Q: The target is a dynein light chain from Opisthorchiidae: MSEETQQRAVVKSAVMSEEMLNEAIYISADVVKKHKKQKKIAEEVKKAMDKKYGPTWHCVVGKDYGSFVTFDAKNLLFFYLDDQAILLFKRG

The starting binder is a nanobody: QVQLVESGGGLVQAGGSLRLSCAASGRTSSIDTMAWFRQAPGKEREFVAAVRRGGLMVYADSVKGRFTISRDNAKNTVFLQMNSLKPEDTAVYYCAATPAGSRNGLESGWDYWGQGTQVTVSS

Predicted structure:
């Protein structure tokens, strides 16, 4: 029963370089390992993306939702990490 | 220095299965993530799946539920089990790898690439 923390991500929509996409998912995976509340996860992912790639990132975390946002070119990612839907985009 | 060698490609009927392998050699202790990409004729290369040393698996939506990525850390080998294959899966499949502790460099990406293996799915 001592399962390692194997996480599974599924990329639903990406307008983002392959390099940034992978990094954004790895950042998100690390945050989810440390925090369980969705608002805290969104806050920490946004902060990490701001630090690495500059402001202004936005992050939404939930179970299942639709979204449609305006975003700066090549800075949008929507993916599932296990049962968590994560929307990440840069605007402003 | 790391070398990646893909194997397991071939011709298969739609609905069939194939298993791809990618063996890493050289300075493999630094490898954190191994991945599969594919490129169909006339299309841009696209991400298929990746797995980190710590177990995080990432899939493109187009292959979710049909493809399974796995990794043998002791053998530094990544596998891609492809089930329910469709003609749209026809492509050259490339193995890629990147080291742990990727720096915050703007040019960071997949540092190592294999030569590719052809997968052809006939209807």
């Amino acid at each position: 029963m001592s399962e390692e923390t194997q996480q599974r991500a599924v990329v639903k929509s990406a307008v983002m370089s392959e390099e940034m996409l992978n990094e954004a998912i790895y950042i998100s995976a690390d945050v989810v390992k440390k925090h369980k509340k969705q608002k805290k996860i969104a806050e920490e992912v946004k902060k990490a993306m701001d630090k690495k790639y500059g402001p202004t990132w936005h992050c939404v975390v939930g179970k299942d939702y639709g979204s449609f946002v305006t975003f700066d070119a090549k800075n949008l990612l929507f993916f599932y990490l296990d049962d968590q839907a994560i929307l990440l985009f840069k605007r402003g | 220095q790391v070398q990646l060698v893909e194997s397991g490609g071939g011709l298969v009927q739609a609905g069939g299965s194939l298993r791809l392998s990618c063996a890493a050699s050289g300075r493999t202790s630094s490898i954190d993530t191994m991945a599969w990409f594919r490129q169909a004729p006339g299309k841009e290369r696209e991400f298929v799946a990746a797995v980190r040393r710590g177990g995080l698996m990432v899939y493109a939506d187009s292959v979710k539920g049909r493809f399974t990525i796995s990794r043998d850390n002791a053998k530094n080998t990544v596998f891609l089990q492809m089930n329910s294959l469709k003609p749209e899966d026809t492509a050259v499949y490339y193995c890629a790898a990147t080291p742990a502790g990727s720096r915050n460099g703007l040019e960071s990406g997949w540092d190592y690439w294999g030569q590719g293996t052809q997968v052809t799915v006939s209807s």

How does it sit?

A: All structures and outcomes here come from computation rather than measurement. Numbering is sequential along each chain, not by an antibody scheme, and residues are the binder's unless assigned to the target.

CDR2 lies along a target strand, with Met57 and Tyr59 making backbone hydrogen bonds to target Gln7, Ala9 and Val11. Arg52, Leu56 and Val58 rest on the target helix around Ile25 and Tyr26. In the framework, Asp61 forms a salt bridge with target Lys12, and Lys64 touches target Val10.

Q: Is p.Tyr59Val with p.Leu106Trp harmful or helpful?

A: Very harmful, the prediction says, so the start remains the working design. Tyr59 lies against target Arg8, while Leu106 only grazes target Glu19. The variant cannot be placed reliably, and either the lost ring or the added bulk could be responsible.

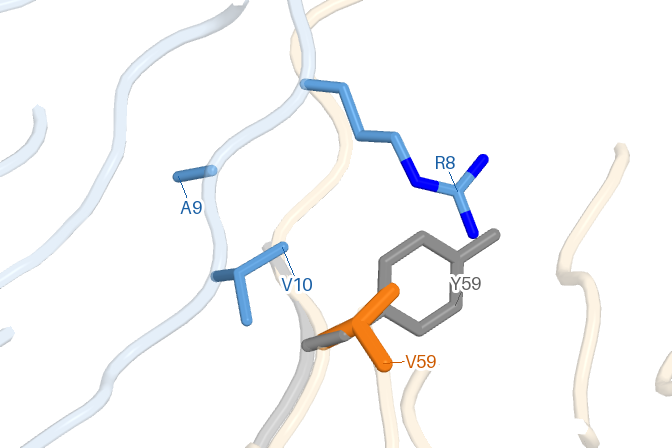
The p.Tyr59Val change, with the old side chain gray, the new one orange, and target Arg8, Ala9 and Val10 blue. In every panel, a dashed line is a polar contact in that particular model; the description keeps to bonds found in a majority of the models.

Q: How does a variant with p.Asn104Ser, p.Leu106Ile and p.Glu107Tyr compare in affinity?

A: It is predicted to outperform the start by far, and becomes the working design. The pose shifts, and these previously almost idle CDR3 positions engage the helix. Ser104 and Ile106 make backbone hydrogen bonds to target Tyr26 and Asn22 respectively, Ile106 meets target Ile25, and Tyr107 covers target Glu18 and Leu21. Arg103 gains a salt bridge with target Glu23. Removing an acid near this acidic surface may help, but no single change can take the credit.

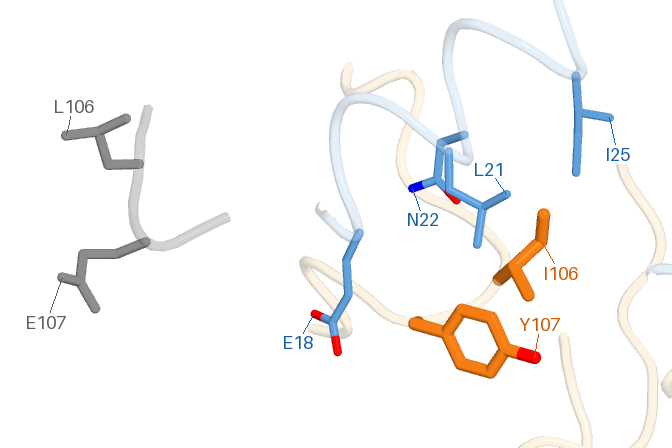
The p.Glu107Tyr and p.Leu106Ile changes near target Glu18, Leu21, Asn22 and Ile25, with the old binder laid onto the new pose.

Q: True or false: p.Val58Thr would cost some binding.

A: True, much predicted binding is lost, and no dependable pose emerges. Val58 sits against target Ala9 and Ile25. Threonine has a similar shape, so its hydroxyl probably suits these nonpolar surroundings poorly.

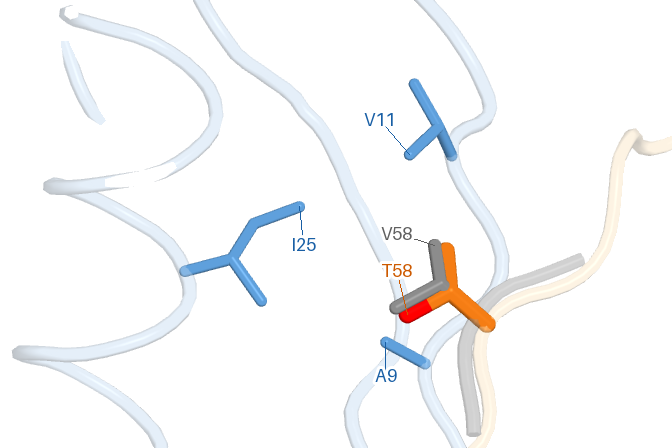
The p.Val58Thr change near target Ala9, Val11 and Ile25.

Q: Before I order p.Arg52Val, p.Leu56Ile and p.Met57Asn together, do they hurt binding?

A: Yes, modelled binding suffers. Val52 still touches target Tyr26, and Asn57 adds a hydrogen bond to target Gln6. However, position 56 loses target Gln7, and Ile106 loses its bond to target Asn22. This round cannot separate the three effects.

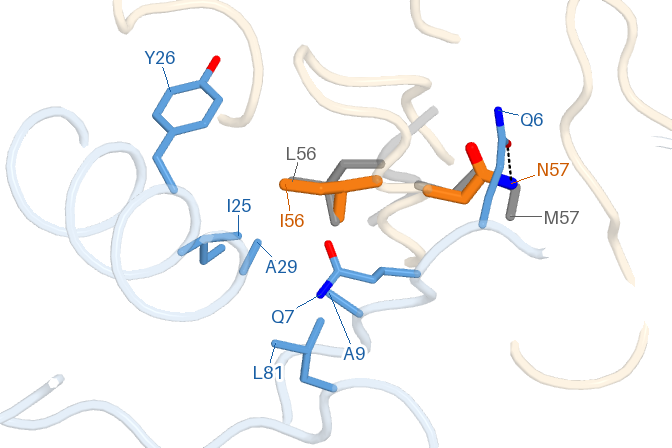
The p.Leu56Ile and p.Met57Asn changes near target Gln6, Gln7, Tyr26 and Ala29.

Q: How does p.Met57Leu stack up against the working design?

A: Roughly level in predicted binding, so it is not adopted. Leucine keeps the backbone pairing and adds contact with target Gln6 and Arg8, while Val58 loses target Ile25.

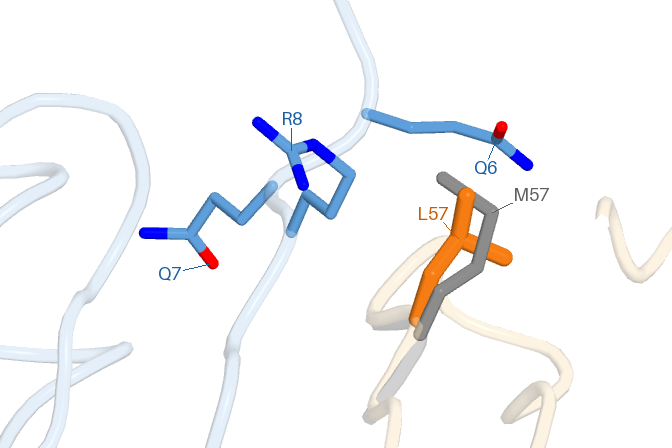
The p.Met57Leu change near target Gln6, Gln7 and Arg8.

Q: Is p.Thr33Ile with p.Arg103Leu harmful or helpful?

A: Very harmful, as modelled, leaving no reliable pose. Thr33 only brushes target Tyr26, whereas Arg103 leans on that ring and pairs with target Glu23. Losing the salt bridge is a plausible cause, though isoleucine may contribute.

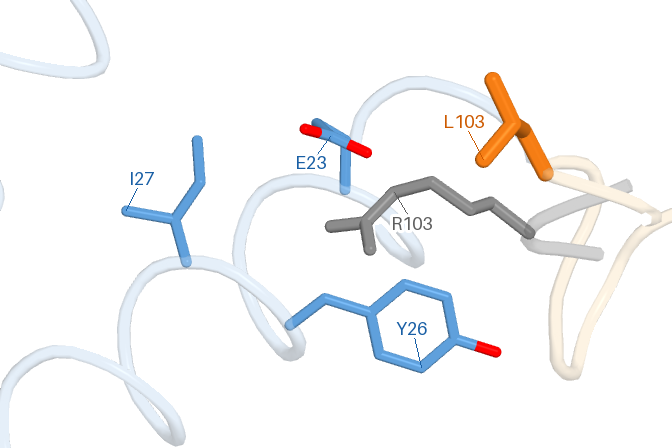
The p.Arg103Leu change near target Glu23, Tyr26 and Ile27.

Q: True or false: p.Val58Pro would weaken binding.

A: True, and the predicted loss is large. Valine's fit against target Ala9 and Ile25 gives way to an uncertain pose. Proline restricts the backbone and lacks an amide hydrogen, so it may distort the pairing strand.

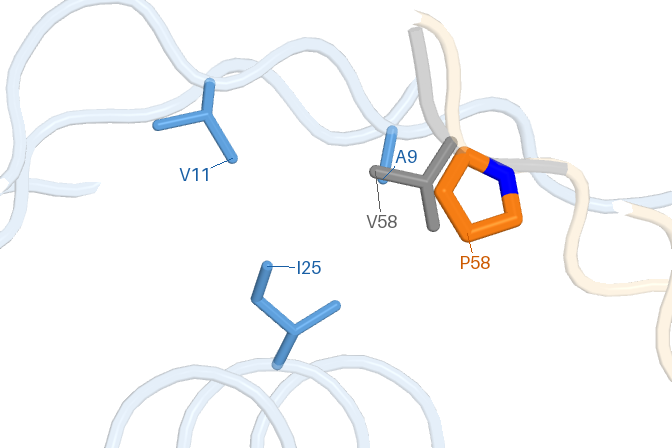
The p.Val58Pro change near target Ala9, Val11 and Ile25.

Q: Before p.Thr33Glu goes on the order sheet, does it hurt binding?

A: No, it is predicted to help, and joins the working design. Like threonine, Glu33 only grazes target Tyr26, so the benefit may be indirect. Arg52, Arg53 and Tyr107 gain hydrogen bonds to target Asn22, Tyr26 and Glu18 respectively, although Val58 loses its packing.

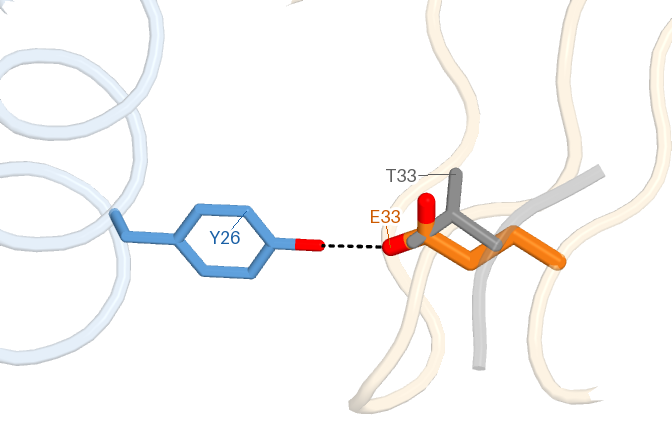
The p.Thr33Glu change near target Tyr26.

Q: How does p.Met57Leu stack up now, paired with p.Thr98Ala?

A: Ahead in predicted binding, and both are carried forward. Leu57 again adds contact with target Gln6 and Arg8, and Gly55 switches its backbone bond from target Gln7 to Gln6. Position 98 has no lasting target contact before or after, so the contacts leave unclear why the pair helps.

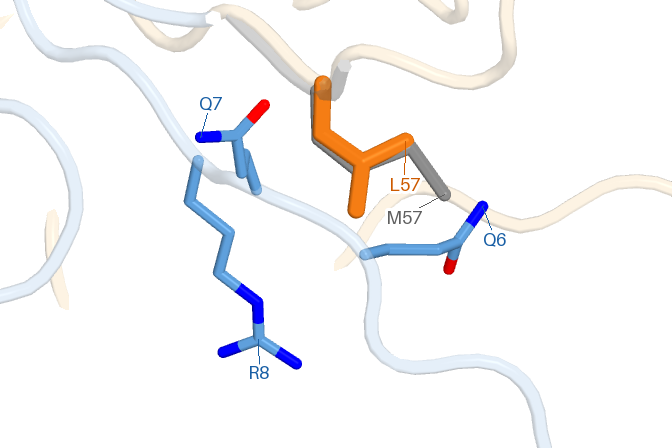
The p.Met57Leu change beside target Gln6, Gln7 and Arg8.

Q: Is p.Gly55Val with p.Leu57Ile harmful or helpful?

A: Very harmful, by the prediction. Val55 gains packing on target Glu4, Thr5 and Gln6, and its backbone bond moves to target Gln7. Ile57 loses target Arg8. Two beta-branched residues may strain this stretch despite the added contacts.

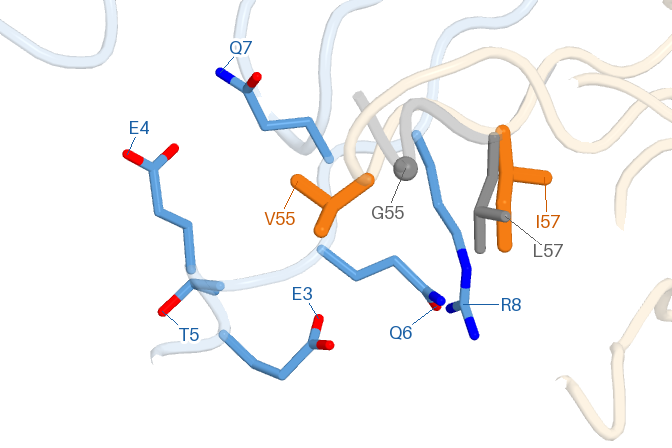
The p.Leu57Ile and p.Gly55Val changes along target Glu3 through Arg8.

Q: How does p.Leu57Asn with p.Ile106Phe compare with the working design?

A: It falls far short in predicted affinity. Asn57 keeps the backbone pairing but gives up packing on target Gln6 and Arg8. Phe106 reaches target Val11 and Ile25 and keeps target Leu21, but loses target Asn22 and the bond to target Glu18. Either change could be costly.

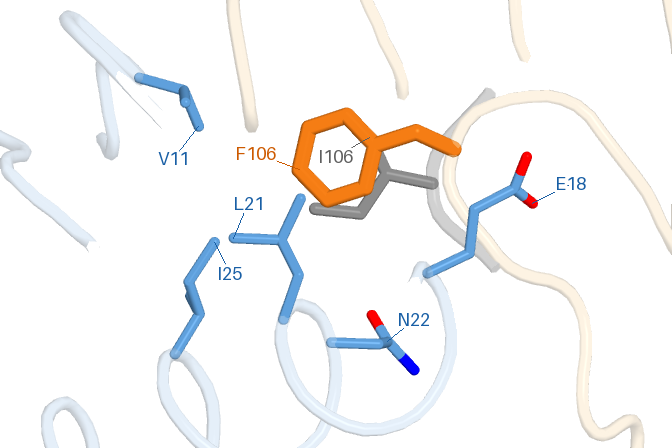
The p.Ile106Phe change near target Val11, Glu18, Leu21, Asn22 and Ile25.

Q: True or false: p.Glu33Asp would cost some binding.

A: True, computed binding drops. The shorter side chain loses even the faint contact with target Tyr26. Since the charge is unchanged, reach seems to matter.

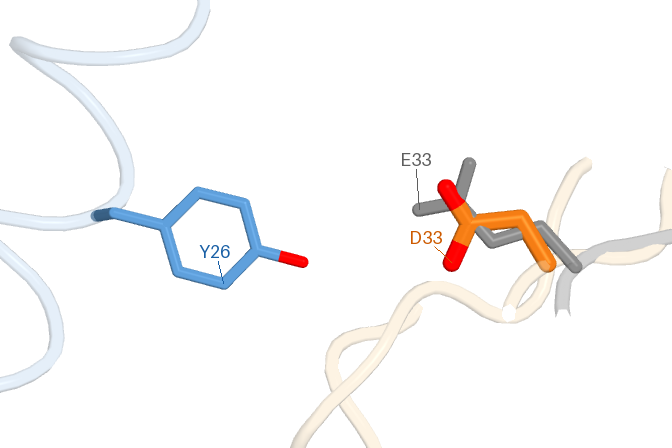
The p.Glu33Asp change near target Tyr26.

Q: Before I order p.Glu33Val with p.Leu57Glu, does the pair hurt?

A: Yes, predicted binding suffers badly. Val33 still grazes target Tyr26, and Glu57 adds a hydrogen bond to target Gln6 and a salt bridge with target Arg8. Yet Arg53 lets go of target Tyr26, and Ile106 loses its bond to target Glu18. Those helix losses may outweigh the gains.

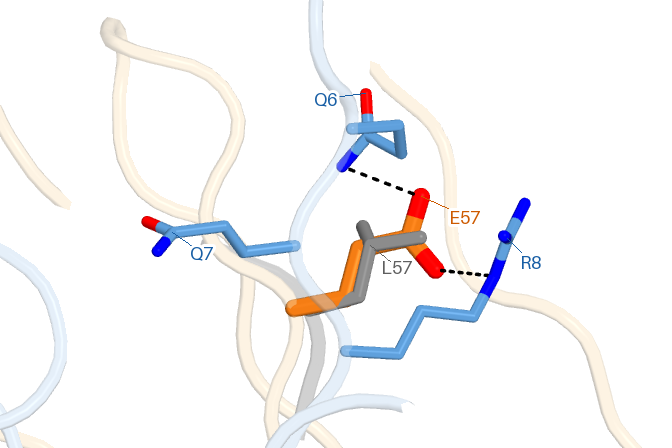
The p.Leu57Glu change near target Gln6, Gln7 and Arg8.

Q: How do p.Arg52Ser, p.Gly55Gln and p.Gly105Arg together stack up?

A: Far behind, as modelled. Ser52 loses arginine's contacts with target Asn22 and Tyr26. Gln55 touches target Gln6 without glycine's hydrogen bond, and Arg105 finds no steady partner where glycine skimmed target Glu18. The blame cannot be divided among them.

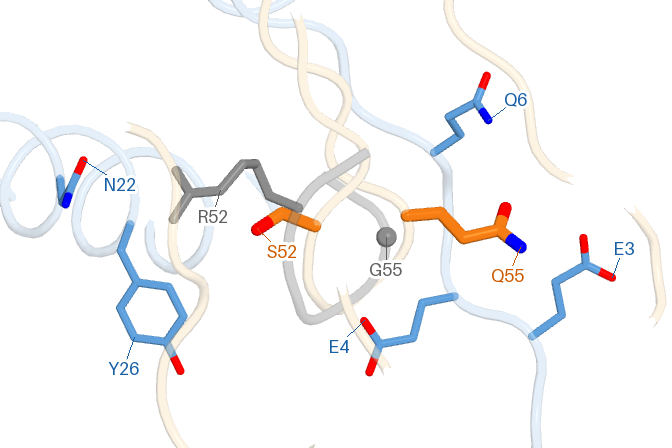
The p.Gly55Gln and p.Arg52Ser changes near target Gln6, Asn22 and Tyr26.

Q: Is p.Arg52Asn alone harmful or helpful?

A: Very harmful to expected binding. Asparagine hydrogen bonds to target Tyr26 instead of Asn22, while Arg53 and Ile106 lose their backbone bonds to the helix. Arginine's long reach apparently supports this wider network.

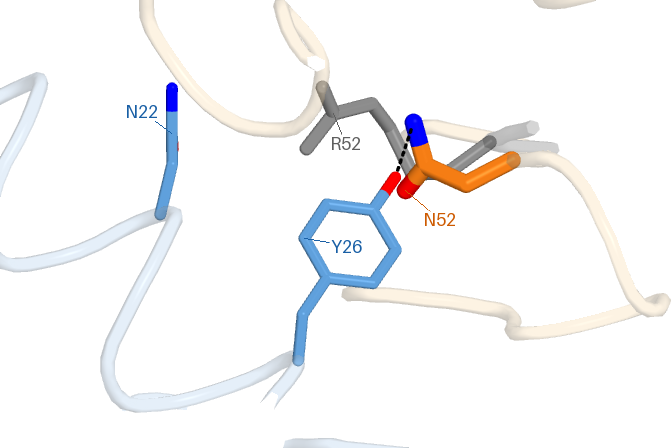
The p.Arg52Asn change near target Asn22 and Tyr26.

Q: How does p.Ser108Gly compare in affinity?

A: It closely matches the working design in the prediction, and Ser108 stays. Glycine loses the side-chain hydrogen bond to target Glu18 but keeps the backbone one, suggesting the hydroxyl is dispensable.

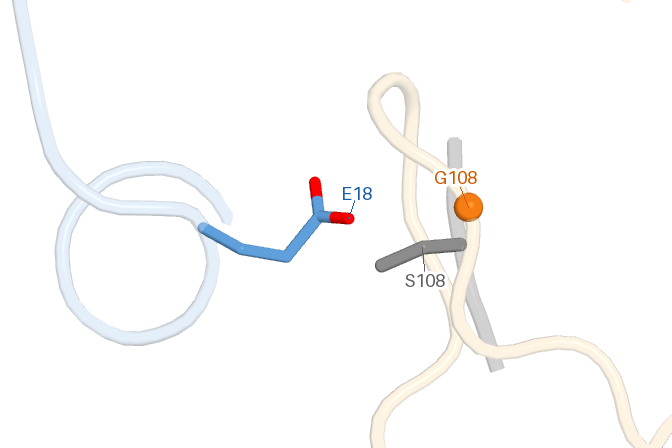
The p.Ser108Gly change near target Glu18.

Q: True or false: combining p.Leu57Phe, p.Ile106Phe and p.Tyr107Lys would cost binding.

A: True, the computed loss is large. Phe57 loses target Arg8, and Phe106 trades target Asn22 for Val11 and Ile25. Lys107 keeps the backbone bond to target Glu18 but lacks tyrosine's packing there and on target Leu21. Despite its charge, it forms no salt bridge.

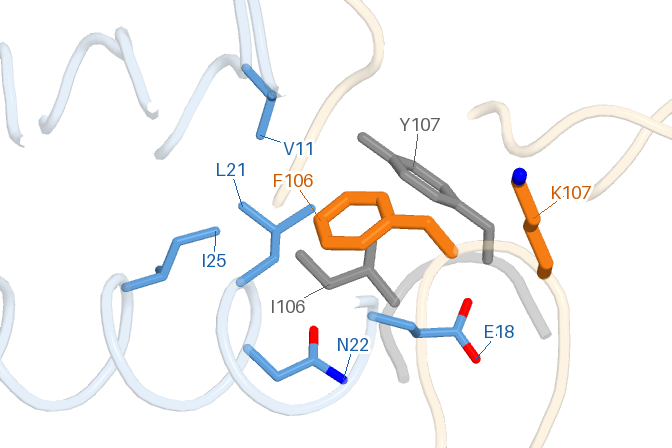
The p.Ile106Phe and p.Tyr107Lys changes near target Val11, Glu18, Leu21, Asn22 and Ile25.

Q: Before I order p.Gly55Asp, does it hurt?

A: No, it is predicted to be essentially neutral, and Gly55 stays. Aspartate only brushes target Gln6 and Gln7, so glycine's bond to target Gln6 appears to matter little.

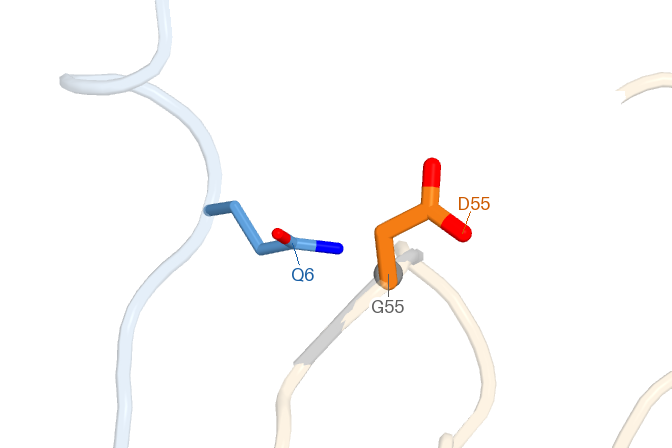
The p.Gly55Asp change near target Gln6.

Q: How does p.Leu56Ser stack up?

A: Far behind in predicted binding, with no trustworthy pose. Leu56 spans target Gln7 and Tyr26, and small, polar serine probably cannot fill that space.

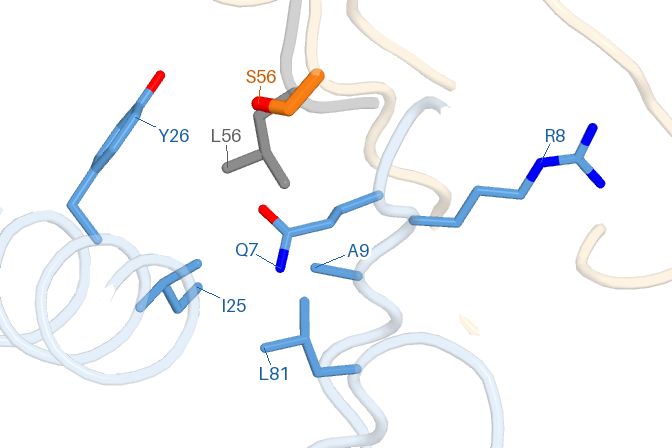
The p.Leu56Ser change near target Gln7, Ala9, Ile25 and Tyr26, with the variant laid onto the earlier design's pose.

Q: Which design comes out best overall?

A: The working design from round nine, predicted to bind far better than the start, with a confidently modelled interface. It carries p.Thr33Glu, p.Met57Leu, p.Thr98Ala, p.Asn104Ser, p.Leu106Ile and p.Glu107Tyr.

Its sequence is: QVQLVESGGGLVQAGGSLRLSCAASGRTSSIDEMAWFRQAPGKEREFVAAVRRGGLLVYADSVKGRFTISRDNAKNTVFLQMNSLKPEDTAVYYCAAAPAGSRSGIYSGWDYWGQGTQVTVSS

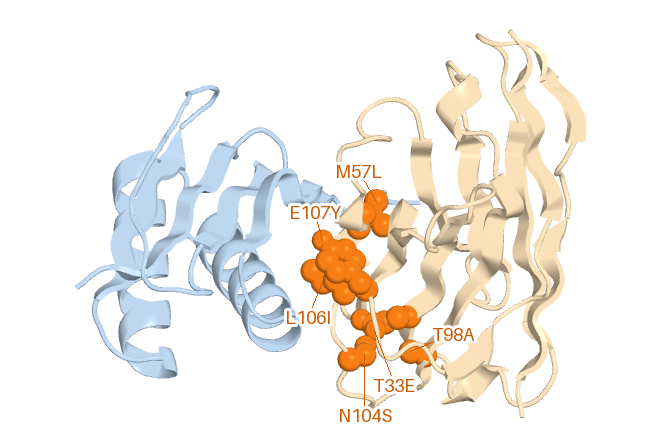
The whole final complex, with the target pale blue, the binder pale orange, and side chains that differ from the start as orange spheres.

Q: What does this target want from a binder?

A: The predictions favor holding its strand and helix together. Along the strand, they favor backbone pairing through Leu57 and Tyr59, with a bulky nonpolar residue at 56 and valine at 58. Asp61 supplies a salt bridge, though no round tests it.

At the helix, they favor a long arginine at 52 reaching target Asn22 and Tyr26, with glutamate rather than threonine or aspartate at 33. Aliphatic Ile106 and aromatic Tyr107 cover the area around target Glu18 and Leu21, although their support comes only from combined changes.

Position 55 tolerates aspartate, and 108 tolerates glycine. The predictions argue against shortening Arg52, putting serine at 56, placing threonine or proline at 58, or gaining strand contacts at the expense of the helix.